Engineer: The target is Piso0_001636, a protein from Pichia sorbitophila, or possibly one domain of it: MQESNRFSGKLSKEQVMQNLTDYNAWSSVEEHEACIQGKPTVILTGIPPKKLVGSDQEKQLEWVVPLDIARGELDVGEINCWFSEIERISGHRPGRITLGTQNDDSTIVYYFVHDGIVKPQRN

The starting binder is a nanobody: QVQLQESGGGLVQAGGSLRLSCAVSGITFSNYNFYWYRQAPGKQRELVAIILPAGIKFYADSAKGRFTISRDNTKNTVYLQMDNLKPEDTAVYYCNAYNNYGNYWGQGTQVTVSS

Computed backbone of the complex, before any changes:
């Protein structure tokens, strides 16, 4: 386990999984195989130890997409594919996902991204 | 009260440039994702670009290489620099601030690109 996490160039999913379970106490962290724009990838699920947002349900399952931010310019179409793949896997299109971004080997930063396909309500 | 105010739209000839601005008040600017959408008459609203708090950026294929999203946390302002404009870029452009705390929209700014 530790040796699989030591090497530079490890998949972001491994570092995000370790961060969720070991440092953030998430439970039920699981990998899901997906295909994004023709490329095999992994999307994660897990249950945070506390609600991430006050309006969340208790023990709400969160979808987490590992992302290496050194990849340069990222595609909006990939975001839509993430939501579509989650819908295929789970039967439900979530309102948001969590990006687990790797800034360096020791740091994971999480961001919410909301589904831009849903028609927005006006202010 | 939360306000998102777009500006910088207008009439420009094909090949030209515009810089859109979205001035934001009433929220903690650094905590929000910012989106630019556009909507041409009779068409569905489409996402053009996203910028996350750390400056991570996403672009639609139609924008890549021509548009640049940026944010200035000291001025509470989001920008969309649009270069090499084409008639198909003609639309109302909307700024959106969205995170777990709220989902706010501006009123839009018209961009018209003539051939």
């Amino acid at each position: 386990m530790q040796e699989s996490n030591r090497f530079s160039g490890k998949l972001s999913k491994e570092q995000v999984m370790q961060n969720l379970t070991d440092y953030n106490a998430w439970s039920s962290v699981e990998e899901h195989e997906a295909c994004i724009q023709g490329k095999p990838t992994v999307i994660l699920t897990g249950i945070p130890p506390k609600k991430l947002v006050g309006s969340d349900q208790e023990k709400q399952l969160e979808w987490v997409v590992p992302l290496d931010i050194a990849r340069g310019e990222l595609d909006v179409g990939e975001i839509n594919c993430w939501f579509s793949e989650i819908e295929r896997i789970s039967g439900h299109r979530p309102g948001r996902i969590t990006l687990g971004t790797q800034n360096d080997d020791s740091t994971i930063v999480y961001y919410f991204v909301h589904d831009g396909i849903v028609k927005p309500q006006r202010n | 009260q939360v306000q998102l105010q777009e500006s910088g739209g207008g009439l420009v000839q094909a090949g030209g440039s515009l810089r859109l601005s979205c001035a934001v008040s009433g929220i903690t600017f650094s905590n929000y994702n910012f989106y630019w959408y556009r909507q041409a008459p009779g068409k569905q609203r489409e996402l053009v670009a996203i910028i996350l708090p750390a400056g991570i950026k996403f672009y639609a294929d139609s924008a890549k290489g021509r548009f640049t999203i940026s944010r200035d946390n000291t001025k509470n302002t989001v920008y969309l620099q649009m270069d090499n404009l084409k008639p198909e870029d003609t639309a109302v452009y909307y700024c959106n601030a969205y995170n777990n705390y709220g989902n706010y929209w501006g009123q839009g700014t018209q961009v018209t690109v003539s051939s």

Where does it sit?

Analyst: Against the target's strand running through Tyr111 to His114, and the neighbouring loop and helix around Leu74 to Trp82. Numbering is sequential along each chain, with no antibody scheme. All structures and binding effects here are computed, not measured. Each variant is compared with the reference, the best design so far.

Engineer: Binder Asn33, in CDR1, hydrogen-bonds to the backbone of target Phe112. Is the Asn33 to Glu variant predicted to bind more strongly or more weakly?

Analyst: Far more weakly, with no reliable placement on the target. Asparagine's amide can donate a hydrogen bond and glutamate cannot, which may explain the loss.

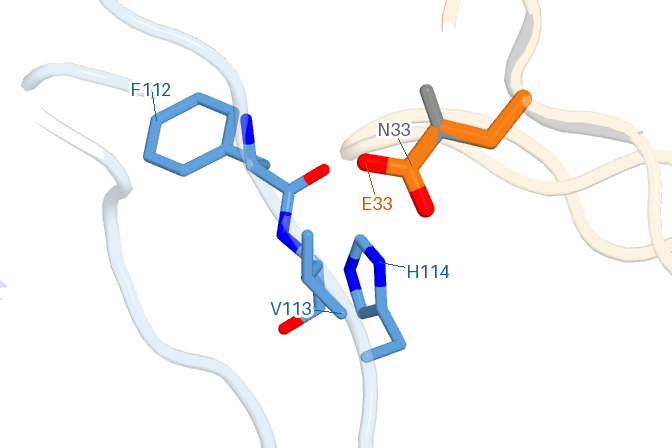
Asn33 to Glu, overlaid on the earlier pose near target Phe112, with the old side chain gray, the new one orange and target residues blue. Only one of the repeated predictions is pictured each time, with dashes for its possible hydrogen bonds; the discussion ignores those that don't recur across predictions.

Engineer: Binder Pro53, in CDR2, rests against target Tyr111. How would you categorise Pro53 to Lys?

Analyst: Strongly affinity-reducing in the prediction, and the binding position becomes uncertain. A flexible, charged chain probably replaces neither proline's compact contact nor its hold on the loop.

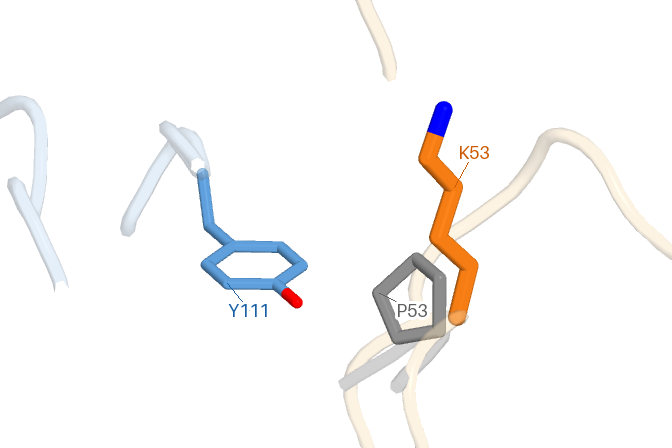
Pro53 to Lys beside target Tyr111.

Engineer: Binder Tyr59, in CDR2, touches target Glu73 and pairs backbone to backbone with Leu74 and Val76. With Tyr59 to Asn, would the complex be more or less stable?

Analyst: About equally stable, as modelled, so Tyr59 stays. Asparagine hydrogen-bonds to Glu73 and keeps the backbone pairing, which probably matters more than the side chain. Elsewhere, binder Tyr35 gains contact with target His114, while binder Lys64 loses its salt bridge to target Asp75.

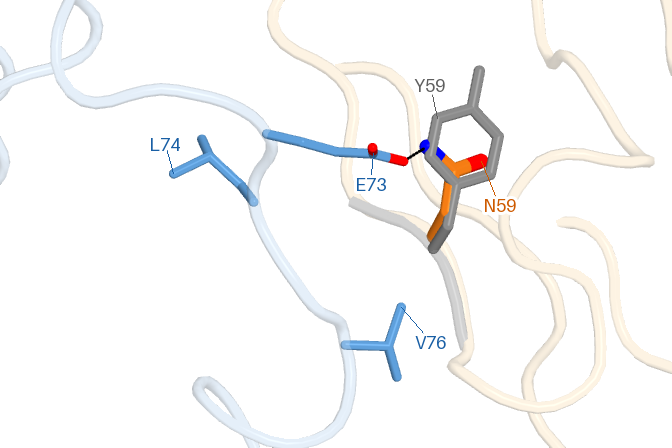
Tyr59 to Asn with target Glu73, Leu74 and Val76.

Engineer: Binder Ala54, in CDR2, also lies against target Tyr111. Does Ala54 to Gly give a stronger or weaker binder?

Analyst: A stronger one, by prediction, and it becomes the reference. Glycine only grazes Tyr111, while binder Tyr101 now reaches target Val53. Glycine's backbone freedom may let the turn settle more comfortably.

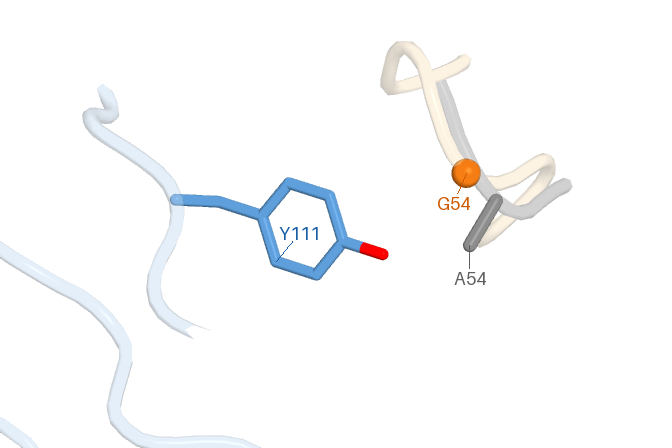
Ala54 to Gly beside target Tyr111.

Engineer: Binder Asn100, in CDR3, touches target Val53, Phe112 and His114, and hydrogen-bonds to Arg96 and His114. Which category fits Asn100 to Leu?

Analyst: Affinity-neutral in the prediction, so it is not kept. Leucine lies against target Leu52, Val53, Arg96 and Phe112, and binder Asn96 picks up a hydrogen bond to His114. These gains plausibly offset the lost polar contacts.

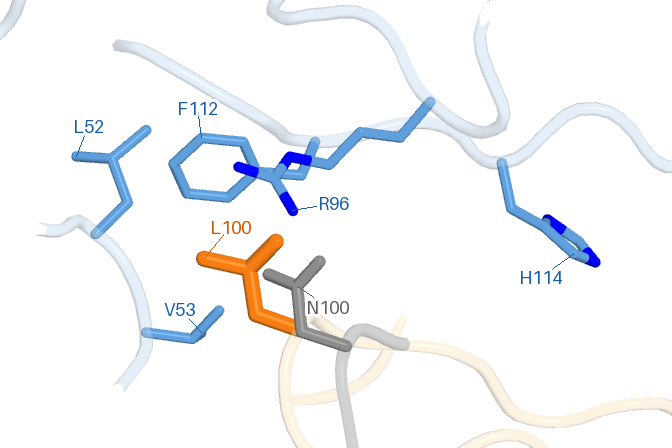
Asn100 to Leu among target Leu52, Val53, Arg96, Phe112 and His114.

Engineer: Binder Ile56, in CDR2, nestles among target Ile69, Thr101 and Tyr111. What would Ile56 to Tyr do to the complex's stability?

Analyst: The complex is predicted to be much less stable, with no dependable pose. The space probably suits a compact aliphatic group and cannot take a long ring.

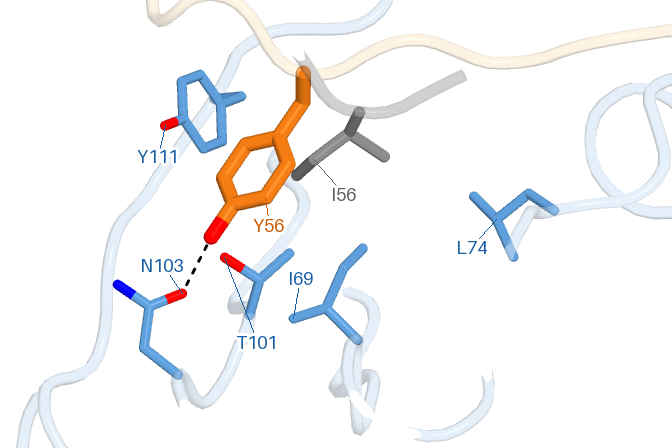
Ile56 to Tyr near target Ile69, Thr101 and Tyr111.

Engineer: Binder Leu52, in CDR2, contacts target Tyr111 too. Stronger or weaker with Leu52 to Glu?

Analyst: Predicted binding is far weaker, and the nanobody finds no convincing position. Burying a carboxylate against this largely nonpolar surface would likely cost it water without supplying a partner.

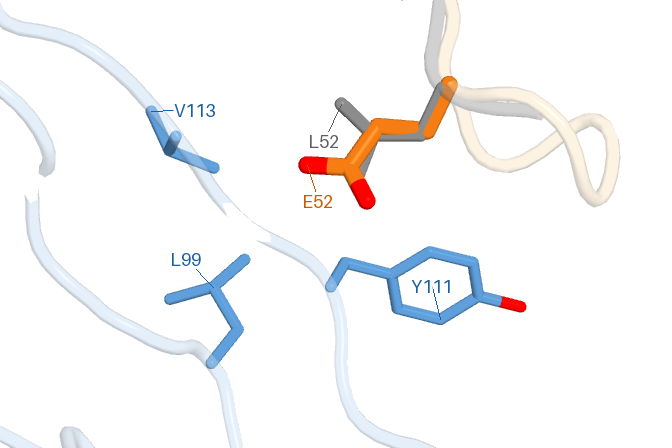
Leu52 to Glu, overlaid on the earlier pose near target Leu99, Tyr111 and Val113.

Engineer: How does Leu52 to Arg classify, at that same contact with target Tyr111?

Analyst: As sharply reducing predicted affinity, again without a trustworthy pose. Both charges fare badly, suggesting that the spot needs leucine's greasiness, its size, or both.

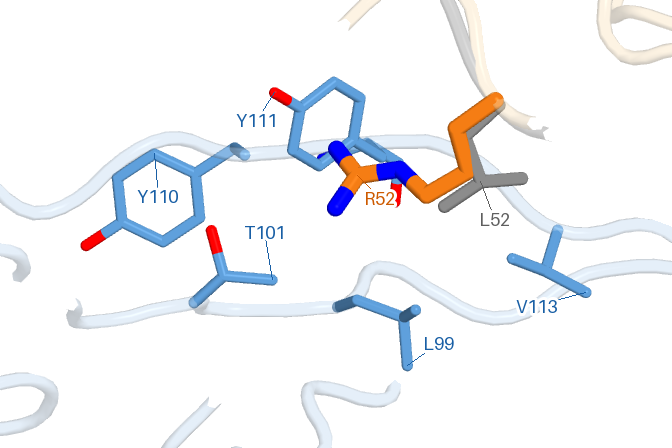
Leu52 to Arg, overlaid on the earlier pose near target Leu99, Tyr111 and Val113.

Engineer: Binder Tyr101, in CDR3, leans on target Val53. Would Tyr101 to Phe make the complex more or less stable?

Analyst: Computed stability is about the same, and tyrosine stays. Phenylalanine makes no lasting contact with the target, so the touch on Val53 seems to contribute little.

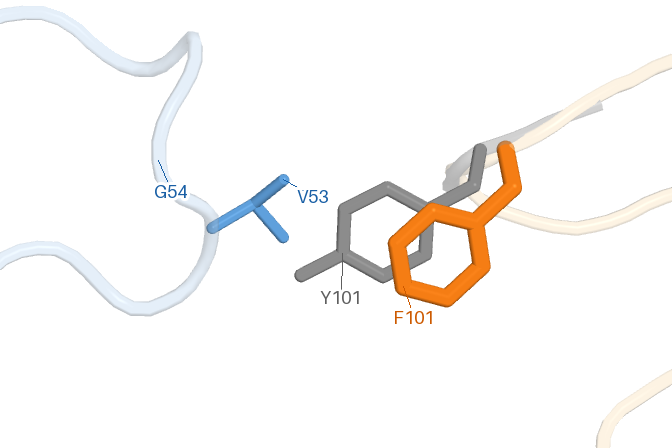
Tyr101 to Phe near target Val53 and Gly54.

Engineer: Back to binder Asn100, with its hydrogen bonds to target Arg96 and His114. Is Asn100 to Tyr a stronger binder or a weaker one?

Analyst: Much weaker, as predicted. Tyrosine touches only target Phe112, and binder Tyr101 loses target Val53, though some contacts form elsewhere. Leucine also gives up those hydrogen bonds and is tolerated, so the ring's bulk is the likelier problem.

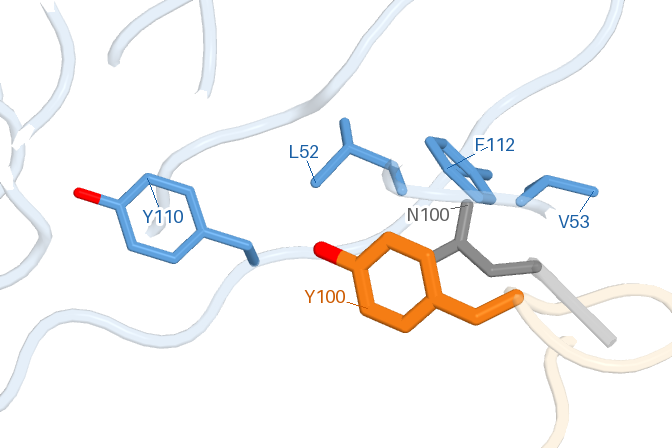
Asn100 to Tyr near target Val53 and Phe112, with the old binder overlaid on the new pose.

Engineer: Binder Phe58, in CDR2, sits against target Leu74, Asp75, Val76, Ile79 and Trp82. Does Phe58 to Met enhance affinity, reduce it or leave it alone?

Analyst: It greatly reduces predicted affinity, leaving the pose unresolved. Methionine is hydrophobic too, so this pocket probably needs the breadth and rigidity of a ring.

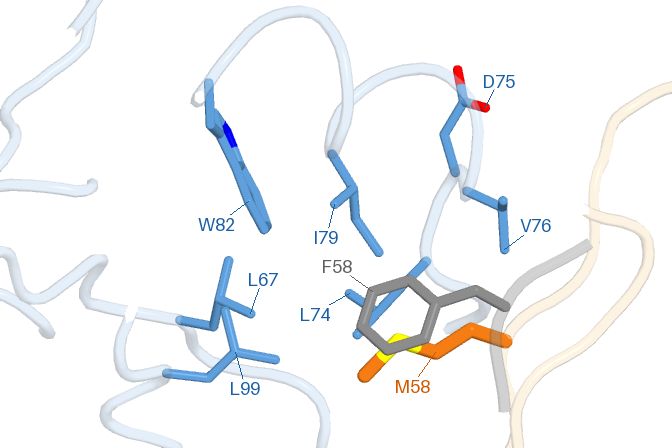
Phe58 to Met among target Leu74, Val76, Ile79 and Trp82.

Engineer: Binder Asn100 still lies by target Val53, Arg96, Phe112 and His114. More or less stable with Asn100 to Pro?

Analyst: More stable in the prediction, and this is the new reference. Proline keeps the Val53 and Phe112 contacts and gives up the hydrogen bonds, while binder Tyr35 now touches and hydrogen-bonds to target His114. Proline may brace CDR3 in a shape that fits.

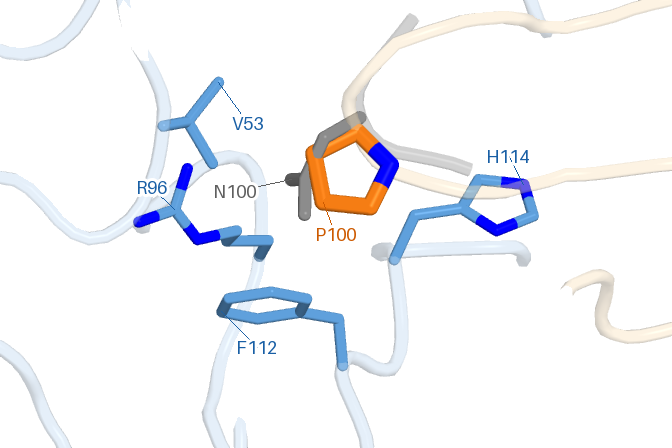
Asn100 to Pro with target Val53, Arg96, Phe112 and His114.

Engineer: Take that binder Tyr35, in CDR1, on target His114. Does Tyr35 to Pro bind more strongly or more weakly?

Analyst: More weakly, by prediction, so Tyr35 stays. Proline loses His114 and just brushes target Ile117. The nanobody shifts, gaining contacts at target Ile117 and Val118 but losing those of binder Tyr101 and Trp105. Besides removing the ring and hydroxyl, proline may distort its own strand.

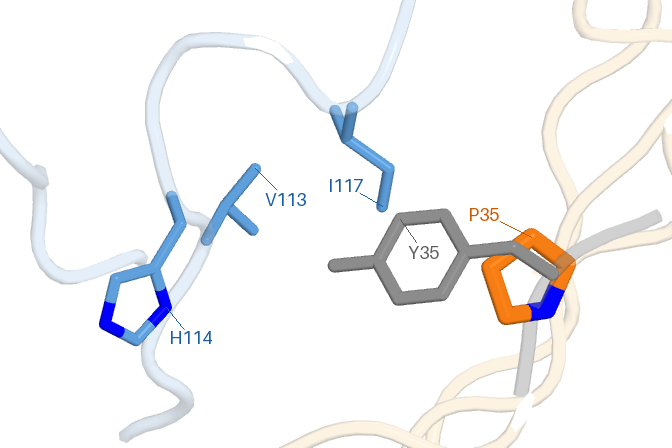
Tyr35 to Pro near target Val113, His114 and Ile117.

Engineer: Binder Pro100 meets target Val53 and Phe112. How would you class Pro100 to Ile?

Analyst: Affinity-reducing, as modelled, so proline remains. Isoleucine touches the same residues, but binder Tyr101 loses target Val53, and binder Phe58 trades target Asp75 and Trp82 for Leu67. That suggests proline helps through loop shape more than nonpolar contact.

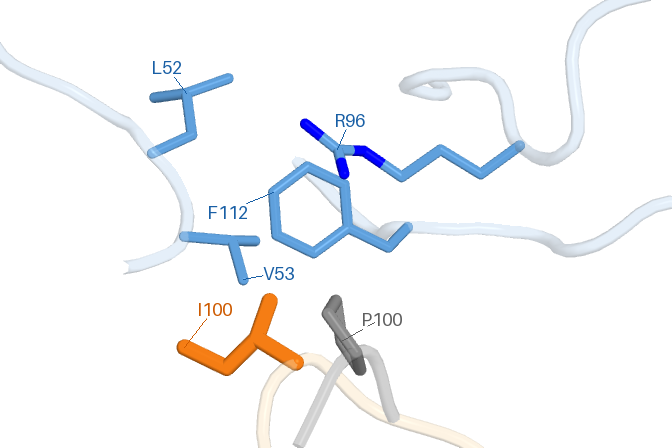
Pro100 to Ile near target Val53 and Phe112.

Engineer: Binder Leu52 still rests on target Tyr111. Would Leu52 to Tyr stabilise or destabilise the complex?

Analyst: It is predicted to destabilise it greatly, with no clear docking position. Tyrosine is uncharged, so charge alone cannot explain this position. All the replacements tried are longer and more polar than leucine, pointing to a snug, nonpolar space.

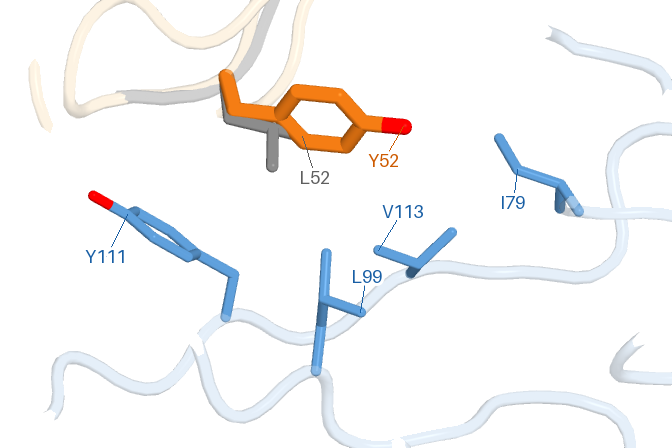
Leu52 to Tyr, overlaid on the earlier pose near target Leu99, Tyr111 and Val113.

Engineer: Binder Tyr101 contacts target Val53. Is Tyr101 to Asp stronger or weaker than the reference?

Analyst: Neither; predicted binding is equivalent, and the reference is unchanged. Aspartate hardly reaches Val53. With both a ring and a small acid tolerated, this position probably lies at the interface's exposed edge.

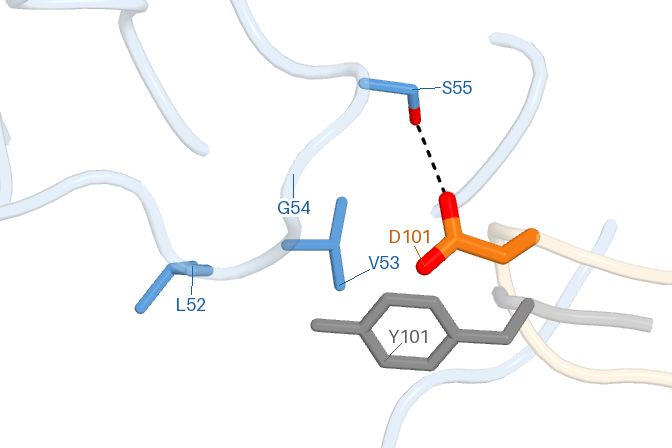
Tyr101 to Asp near target Val53 and Gly54.

Engineer: Binder Tyr98, in CDR3, covers target Phe112, Val113 and His114. What is the category for Tyr98 to Trp?

Analyst: Affinity-enhancing in the prediction, making it the reference. Tryptophan keeps those contacts and adds target Arg96. Its larger ring probably covers more of the strand, and indoles often sit favorably against arginine.

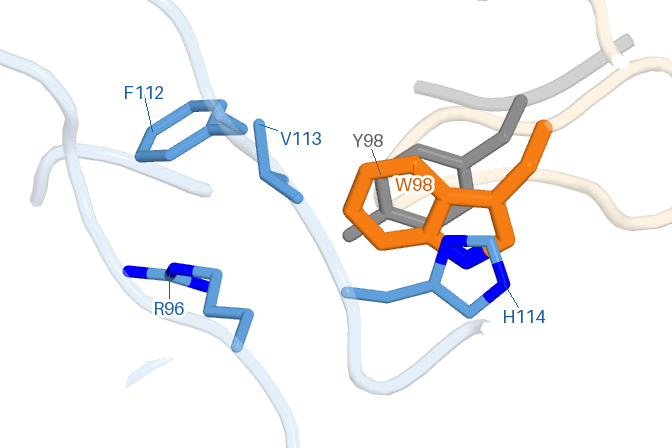
Tyr98 to Trp with target Arg96, Phe112, Val113 and His114.

Engineer: With binder Trp98 spanning target Arg96 and Phe112 to His114, is the complex more or less stable after Trp98 to Val?

Analyst: Far less stable, as computed. Valine reaches only His114, and binder Tyr35 stops lying against that histidine. The order of tryptophan, tyrosine, then valine suggests that broad aromatic surface counts here.

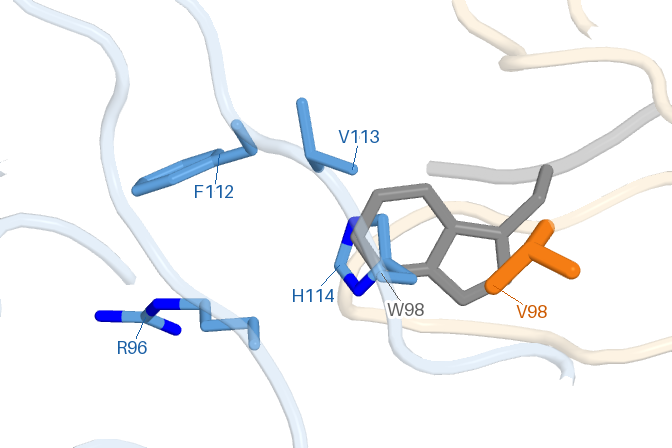
Trp98 to Val with target Arg96, Phe112, Val113 and His114.

Engineer: Binder Ile50, in CDR2, touches target Val76. Stronger or weaker with Ile50 to Gln?

Analyst: Far weaker in the prediction, with no settled pose, so isoleucine stays. A polar amide is probably a poor partner for valine's hydrocarbon surface.

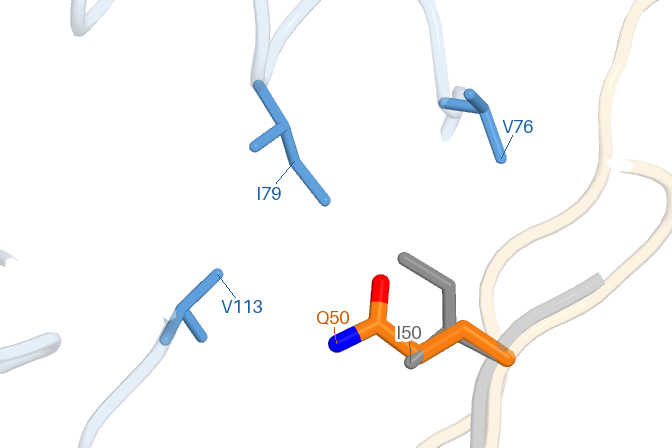
Ile50 to Gln, overlaid on the earlier pose near target Val76, Ile79 and Val113.

Engineer: Which design comes out best overall?

Analyst: The one carrying Ala54 to Gly, Asn100 to Pro and Tyr98 to Trp. It has a confidently modelled interface and far better predicted binding than the start: QVQLQESGGGLVQAGGSLRLSCAVSGITFSNYNFYWYRQAPGKQRELVAIILPGGIKFYADSAKGRFTISRDNTKNTVYLQMDNLKPEDTAVYYCNAWNPYGNYWGQGTQVTVSS

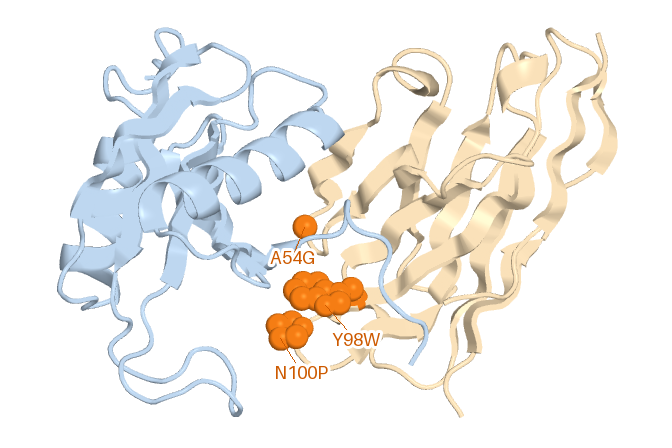
The final complex, with the target pale blue, the binder pale orange and side chains that differ from the start as orange spheres.

Engineer: So what does this target want from a binder?

Analyst: The predictions favor a closely fitted, nonpolar CDR2: Phe58 in the pocket by target Ile79 and Trp82, Ile50 on target Val76, and Leu52, Pro53 and Ile56 around target Tyr111, with glycine at binder position 54.

Along the target's Phe112 to His114 stretch, they favor binder Asn33 bonding to the backbone, Tyr35 on the histidine, a broad aromatic at 98 and proline at 100. Binder positions 59 and 101 tolerate the substitutions tried, with 59 contributing through backbone pairing.

They disfavor charge at binder positions 33, 52 and 53, a polar amide at 50, bulky rings at 52, 56 and 100, and loss of the aromatic ring at 35, 58 or 98.